# Nanobody variants against a biotin carboxyl carrier protein

The target was the biotin carboxyl carrier protein of acetyl-CoA carboxylase from Acidobacteriota.

Target sequence: MFKFEEICELIRLVSSTGLASVEIEHGGSRVKIEGAGGVAVSSVPAVPVVQGTVPRPTVVAPGSPVLGAPPSAAEGESQEEAGGEDLHYVTSPIVGTFYRAPNPDADPYVKVGDFVERGQVLCIVEAMKLMNEIEADFSGTIVKVFPENGQPVEFGERLFAIKPA

Starting nanobody, numbered sequentially along the chain: QWQLVESGGGLVQAGGSLRLSCTASGFTYEITNLGWYRQTAGNEREWVALINYLDWPMYADSVKGRFTISRDNAKNTVYLQMNSLKPEDTAVYYCTAEAINEEEGIYERYWGQGTPVTVSS

Here is the predicted structure of the unmutated complex.
């Protein structure tokens, strides 16, 4: 079974090296990552913007969101007091888009109140056109779903709260 | 050099409509997902809508049924049609694009400068 960290590293390697695809089979698990790097390379010269024309006046920048900084800070202060028990949080292993269902017409994978088992698919986090199924890493009852369907999520952002069985 | 330029903001009375647009230019690689966030004074940015690379539109619950996101790939433009506007929709609206940063080879989210929308009662 591939770990999410290993898959994230593979995605970075495909992106950074310009590989068209990579496929790895290990321990009965297979992962294939297809990059756009070899296909989307433009033959048009990457002419930089002429900076002398005014691209520098940041006076109209609305609070100048820092690119590369996470501008959508997740509100992790939602407190669900489950009778004094610790909740297990499932977090996103990558930056991407949260989907509750495998397609727009399907029912959500899980809802609040559902019992889930370790290994059960809870949602998808999509990045670079890769639909990454996120599995429960702990058995229990779903007590909260944090993102809305289609909401962008950051690395480490809470996706679910599970009350252990 | 890439740019995201928003337009269409302004002042409108409650119950009115606005159409925001955001044109992407200077990208040499494929833009995948396009979206909108908004921010009120003193608060963090709030996600509003996203249209992914398969043209699936998705919305925050607070705007579902009132806002419609769409894209025109021939013009590299994303739109947000905002209907039945309420005073709580008052915010600066930011366009976002997800794409690979060609210089760094890193997947990143890019932001426009924002367009203010004011809904008066």
């Amino acid at each position: 079974m591939f770990k999410f960290e290993e898959i994230c590293e593979l995605i970075r390697l495909v992106s950074s090296t310009g590989l068209a695809s990579v496929e790895i089979e290990h321990g009965g698990s297979r992962v294939k990552i297809e990059g756009a790097g070899g296909v989307a390379v433009s033959s048009v010269p990457a002419v930089p913007v002429v900076q002398g024309t005014v691209p520098r006046p940041t006076v109209v920048a609305p609070g100048s969101p820092v690119l590369g900084a996470p501008p959508s800070a997740a509100e992790g202060e939602s407190q669900e007091e489950a009778g004094g028990e610790d909740l297990h949080y499932v977090t996103s292993p990558i930056v991407g888009t949260f989907y509750r269902a495998p397609n727009p017409d399907a029912d959500p994978y899980v809802k609040v109140g559902d019992f889930v088992e370790r290994g059960q698919v809870l949602c998808i986090v999509e990045a670079m056109k890769l639909m990454n199924e996120i599995e429960a890493d702990f058995s229990g009852t779903i007590v909260k779903v944090f993102p809305e369907n289609g909401q962008p999520v950051e690395f480490g952002e809470r996706l679910f709260a599970i009350k252990p069985a | 050099q890439w740019q995201l330029v928003e337009s269409g903001g302004g002042l409108v009375q409650a119950g009115g409509s606005l159409r925001l647009s955001c044109t992407a230019s200077g990208f040499t690689y494929e833009i995948t997902n396009l979206g909108w966030y908004r921010q009120t004074a003193g608060n963090e940015r709030e996600w509003v809508a996203l249209i992914n690379y398969l043209d699936w539109p998705m919305y925050a619950d607070s705007v579902k049924g009132r806002f419609t996101i769409s894209r025109d790939n021939a013009k590299n433009t994303v739109y947000l049609q905002m209907n039945s506007l309420k005073p709580e929709d008052t915010a600066v609206y930011y366009c976002t694009a997800e794409a690979i940063n060609e210089e760094e080879g890193i997947y990143e989210r890019y932001w426009g400068q924002g367009t203010p929308v004011t809904v008066s009662s």

All structures were predicted, and the binding outcomes were computed from them rather than measured.

## The CDR3 loop

The first candidate changed glycine 105 to glutamate in the binder's CDR3 and was predicted to bind about as well as the starting design, which remained the reference. The starting design had no reliable placement on the target, and Glu105 found no consistent partner for its added charge.

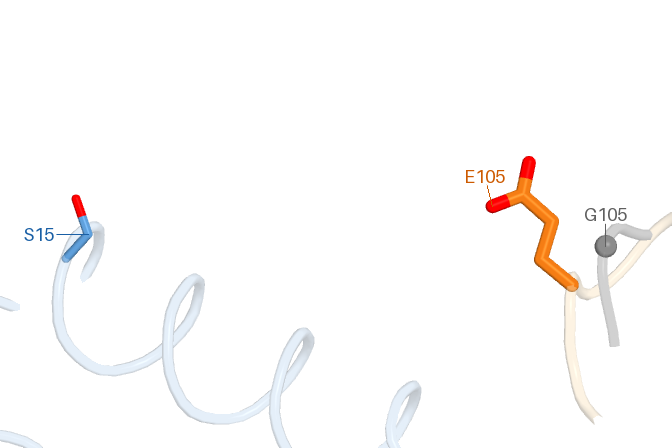
Glycine 105 to glutamate with target Ser15, showing the old residue in gray, the new one in orange and the target in blue. The close-ups each come from a single predicted structure, whose polar contacts are dashed; the text goes by what most predictions agree on, which may be fewer bonds.

Engineered into the reference, the glycine 105 to histidine mutation left predicted binding about the same. His105 only grazed target Met128, apparently too little contact to anchor the loop, and glycine was retained.

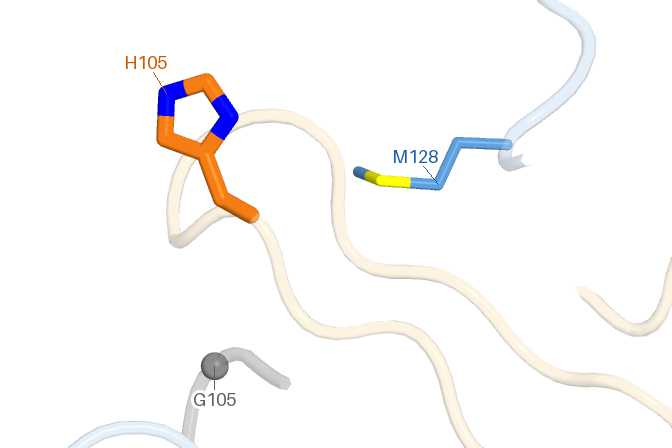
Glycine 105 to histidine with target Met128, the old binder superimposed on the new pose.

When tyrosine 107 was changed to threonine, predicted affinity increased greatly. Where the starting design had offered no dependable contacts, Thr107 formed a hydrogen bond to the backbone of target Met128. A compact polar side chain may have approached this backbone more easily than a bulky aromatic ring. This candidate became the reference.

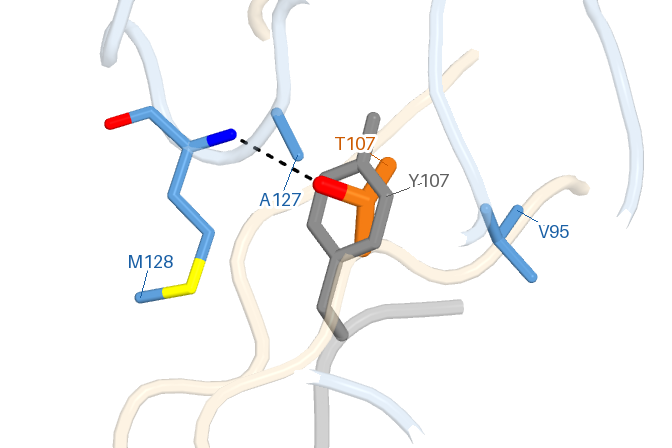
Tyrosine 107 to threonine with target Val95, Ala127 and Met128.

## CDR2, CDR3 and the surface around target Tyr99

The candidate combining asparagine 52 to alanine with isoleucine 106 to alanine was expected to bind far less strongly. In the reference, Asn52 of CDR2 hydrogen-bonded to target Tyr99, while Ile106 of CDR3 only brushed target Met128. The double mutant could not be placed reliably and was dropped. Loss of the hydrogen bond seemed the likelier cause, although the mutations were not separated.

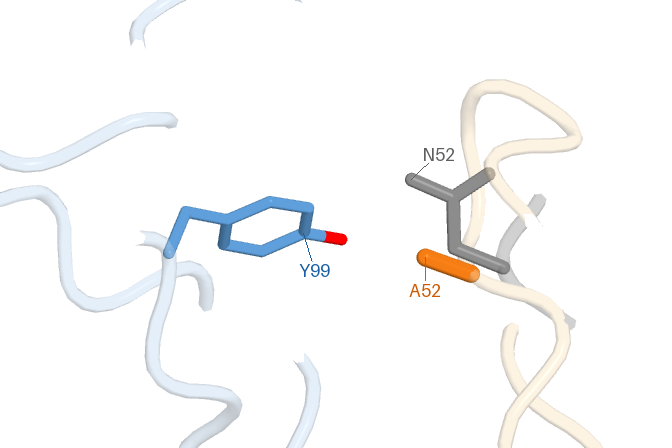
Asparagine 52 to alanine with target Tyr99, the variant superimposed on the earlier pose.

With methionine 58 changed to tyrosine and arginine 109 to tyrosine, the modelled association was far stronger than in the reference. In CDR2, Tyr58 lay against target Tyr99, Asn149 and Gly150, as methionine had. In CDR3, Arg109 had formed a salt bridge with target Glu154. Tyr109 instead rested on target Ser29 and Val95 and made backbone-to-backbone hydrogen bonds with target Arg30 and Lys32, much as neighbouring β-strands do.

The binder also shifted. Its framework Trp2 gained contact with target Lys32, Ile33 and Glu34, while its Trp56 left target Tyr99 and Pro102 and its Thr107 lost the bond to target Met128. Backbone pairing and aromatic packing may have outweighed these losses, but neither mutation could be credited alone. Both were carried into the new reference.

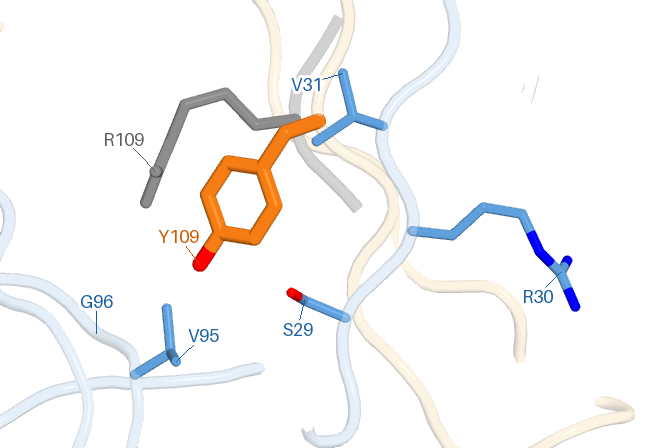
Arginine 109 to tyrosine with target Ser29, Arg30, Val31, Val95 and Gly96, the old binder superimposed on the new pose.

The candidate carrying leucine 54 to isoleucine and tryptophan 56 to serine, both in CDR2, was predicted to be a far weaker binder than the reference. Leu54 had lightly touched target Met131, and Trp56 had covered target Asn103 and Pro104. In the resulting, different pose, Ile54 had no stable contact and Ser56 scarcely reached Pro104. Serine cannot replace a broad ring against proline, which may explain part of the decline. Neither mutation was kept.

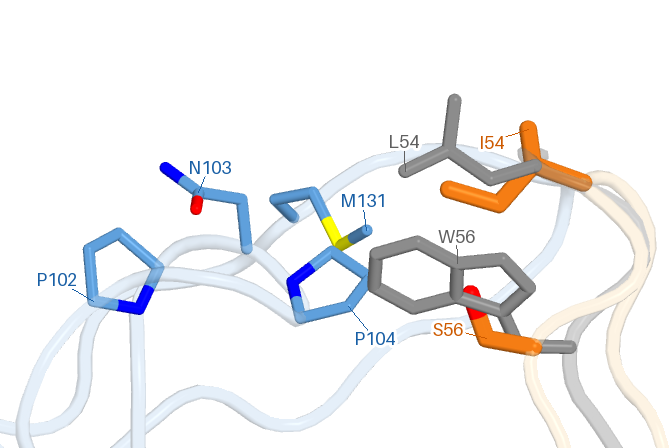
Tryptophan 56 to serine and leucine 54 to isoleucine with target Pro102, Asn103, Pro104 and Met131.

Introduced alone, the asparagine 52 to leucine mutation greatly loosened predicted binding. Asn52 had both packed against target Tyr99 and hydrogen-bonded to it. Leucine, similar in size but nonpolar, kept only the packing. The binder shifted, and its framework Arg45 lost its packing and salt bridge with target Glu5. Together with the earlier alanine candidate, this suggested that the polar amide mattered, and Asn52 stayed.

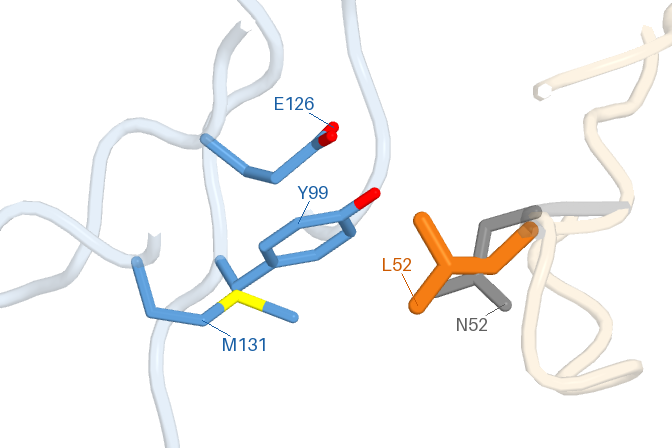
Asparagine 52 to leucine with target Tyr99, Glu126 and Met131, the old binder superimposed on the new pose.

For asparagine 52 to methionine together with isoleucine 100 to tyrosine, computed affinity decreased sharply. Asn52 had bonded to target Tyr99, and Ile100 of CDR3 had nestled against target Met128 and Lys129, but the variant gave no trustworthy pose. Methionine lacked the amide, and tyrosine may have crowded the site of Ile100. Either could have been responsible, and the reference stood.

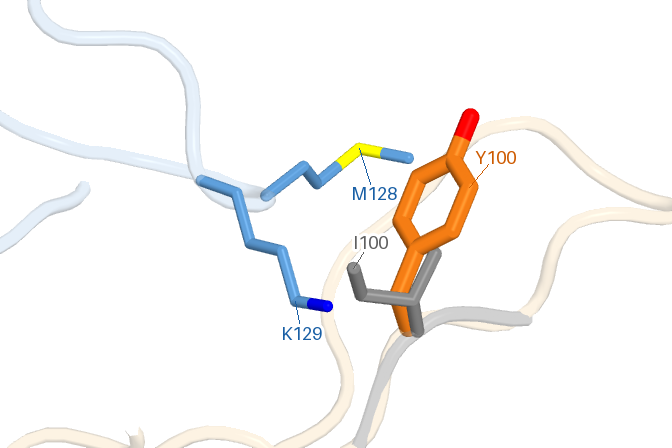
Isoleucine 100 to tyrosine with target Met128 and Lys129, the variant superimposed on the earlier pose.

## CDR3 between the target's Arg30 strand and Met128 loop

The tyrosine 110 to aspartate candidate was expected to bind less strongly. Tyr110 had lain against target Lys32. Although aspartate could in principle pair with that lysine, the binder adopted another pose in which Asp110 merely skimmed target Arg56. An aromatic face along the lysine's hydrocarbon chain appeared more useful than a short opposite charge, and tyrosine was retained.

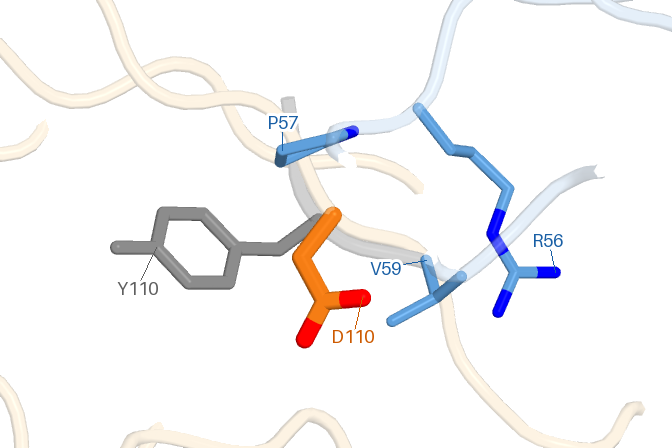
Tyrosine 110 to aspartate with target Arg56, Pro57 and Val59, the old binder superimposed on the new pose.

With glutamate 98 changed to arginine, the modelled association was weaker than in the reference. Glu98 had made only marginal contact with target Thr97, whereas Arg98 formed a salt bridge with target Glu126. As the pose shifted, binder Leu50 met target Gly150, and binder Glu102 gained packing against target Met128 and a salt bridge with target Lys129. Binder Trp2 lost its contacts with target Lys32, Ile33 and Glu34. These mixed changes did not clearly explain the decline, and the mutation was not kept.

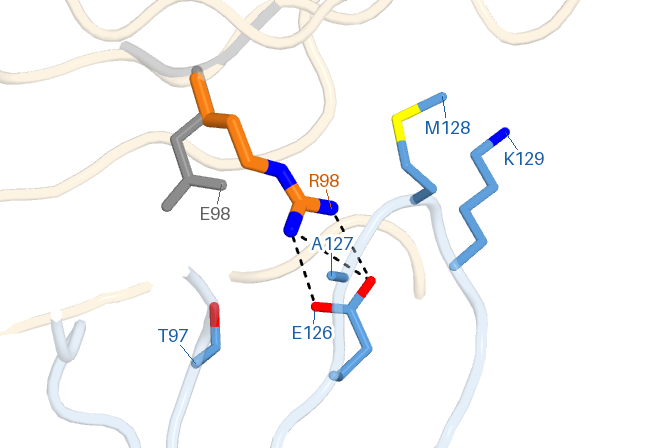
Glutamate 98 to arginine with target Thr97 and Glu126 through Lys129, the old binder superimposed on the new pose.

Threonine 107 to glutamine was predicted to roughly preserve affinity. In the reference, Thr107 shared a backbone hydrogen bond with target Arg30. In a shifted pose, Gln107 lay against target Ala127 and Met128 and bonded to the Met128 backbone, while binder Trp2 again lost its contacts. The new interactions may have offset the losses, or Trp2 may have contributed little. The reference kept threonine.

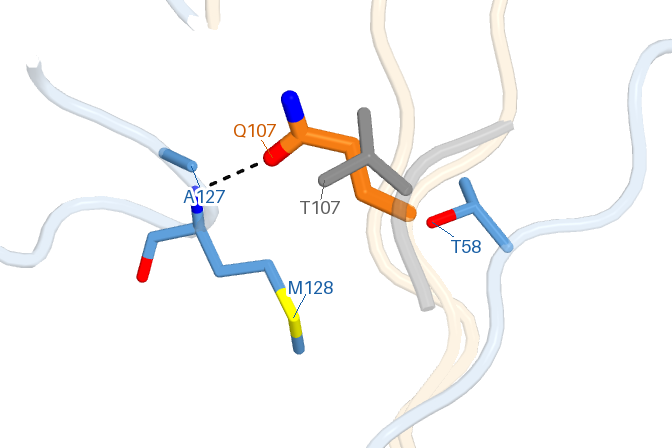
Threonine 107 to glutamine with target Thr58, Ala127 and Met128, the old binder superimposed on the new pose.

## The CDR2 aromatic residues and CDR3 side chains

The candidate with tyrosine 53 to lysine and asparagine 101 to aspartate was computed to be a far weaker binder than the reference. Tyr53 had contacted target Glu126, Lys129 and Met131 and hydrogen-bonded to the Lys129 backbone, whereas Asn101 had hardly touched target Arg30. No reliable pose emerged, and both mutations were discarded. Replacing a well-seated ring with a positive charge beside Lys129 was a plausible cause, though Asp101 may have contributed.

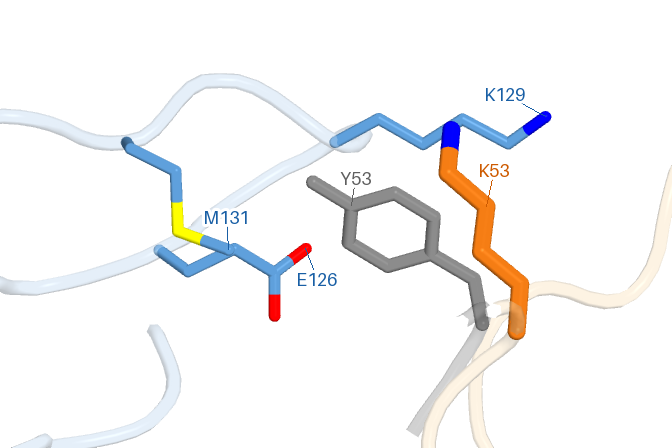
Tyrosine 53 to lysine with target Glu126, Lys129 and Met131, the variant superimposed on the earlier pose.

Built into the reference together, tryptophan 56 to isoleucine and isoleucine 100 to glutamate greatly loosened predicted binding. The binder took a different pose. Position 56 kept target Pro104 but lost Asn103, and position 100 kept target Met128 but lost Lys129, with which the glutamate formed no salt bridge. Both mutations reduced nonpolar surface, which may have mattered at either site, and neither was carried forward.

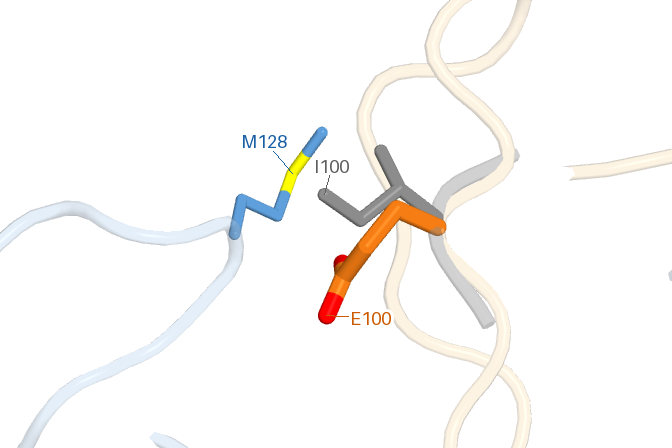
Isoleucine 100 to glutamate with target Met128, the old binder superimposed on the new pose.

When tyrosine 58 was changed to isoleucine, predicted affinity fell steeply. Tyr58 had spanned target Tyr99, Asn149 and Gly150, whereas the isoleucine variant could not be positioned with confidence. This single mutation suggested that hydrophobicity alone was insufficient, perhaps because a short, branched side chain fitted the patch less well than a flat ring. Tyrosine stayed.

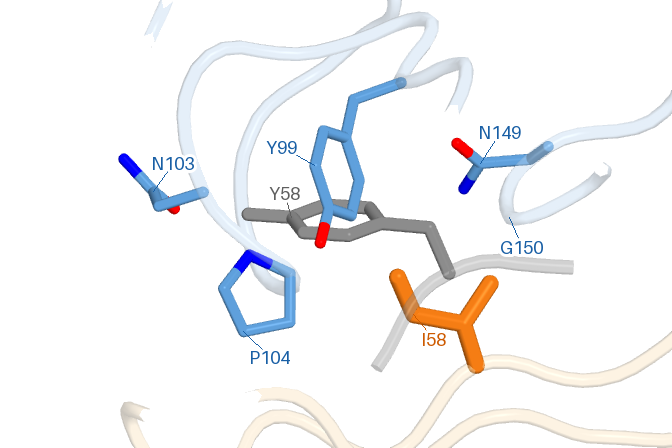
Tyrosine 58 to isoleucine with target Tyr99, Asn103, Pro104, Asn149 and Gly150.

The candidate pairing tyrosine 58 to valine with glutamate 108 to arginine was expected to bind far less strongly. Val58 still reached target Tyr99, Asn149 and Gly150. Glu108 had packed against target Arg30 and formed salt bridges with it and Lys32, but Arg108 held no lasting contact. The binder shifted, its Trp56 gaining target Tyr99, Ala101 and Pro102 and its Trp2 losing target Lys32 through Glu34. Charge reversal beside basic residues and the smaller side chain at position 58 could both have contributed. The reference was unchanged.

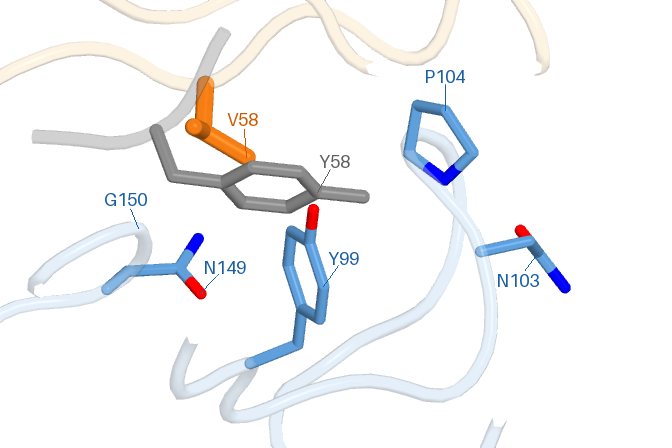
Tyrosine 58 to valine with target Tyr99, Asn103, Pro104, Asn149 and Gly150.

## The whole interface

The best design carried tyrosine 107 to threonine, methionine 58 to tyrosine and arginine 109 to tyrosine. It had a confidently modelled interface and was predicted to bind far more strongly than the starting nanobody.

Final sequence: QWQLVESGGGLVQAGGSLRLSCTASGFTYEITNLGWYRQTAGNEREWVALINYLDWPYYADSVKGRFTISRDNAKNTVYLQMNSLKPEDTAVYYCTAEAINEEEGITEYYWGQGTPVTVSS

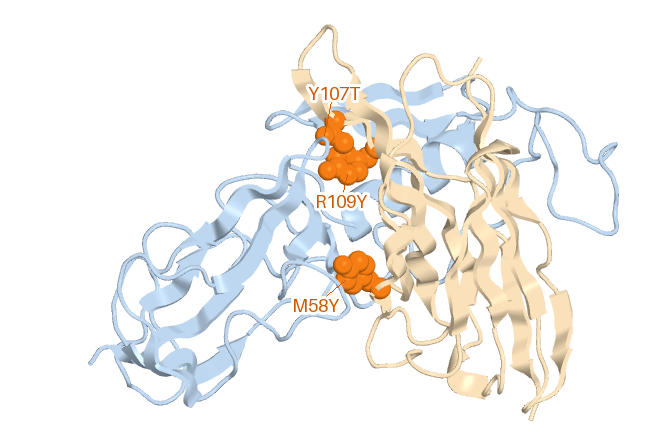
The final complex, with the target in pale blue, the binder in pale orange and the side chains that differ from the start as orange spheres.

In CDR2, the predictions favored a hydrogen-bonding Asn52 and an aromatic Tyr58 against target Tyr99. Combined mutations also supported, less directly, Tyr53 and a nonpolar Ile100 around target Lys129, and a broad Trp56 against target Pro104.

In CDR3, they favored backbone pairing with the target strand bearing Arg30 and Lys32. That arrangement featured threonine at 107, an acidic Glu108, and aromatic Tyr109 and Tyr110, although positions 108 and 109 were never changed alone. Glutamine, also polar, was tolerated at 107. The binder's framework added untested contacts, with Tyr37, Tyr94 and Trp111 against the target helix bearing Phe4 and Ile11, Arg45 paired with target Glu5, and Trp47 against target Pro152 and its neighbours.

The predictions disfavored nonpolar replacements for Asn52, short branched residues at 58, aspartate at 110 and arginine at 98. An added salt bridge did not ensure better predicted binding, so a mutation was best judged by its effect on the whole interface.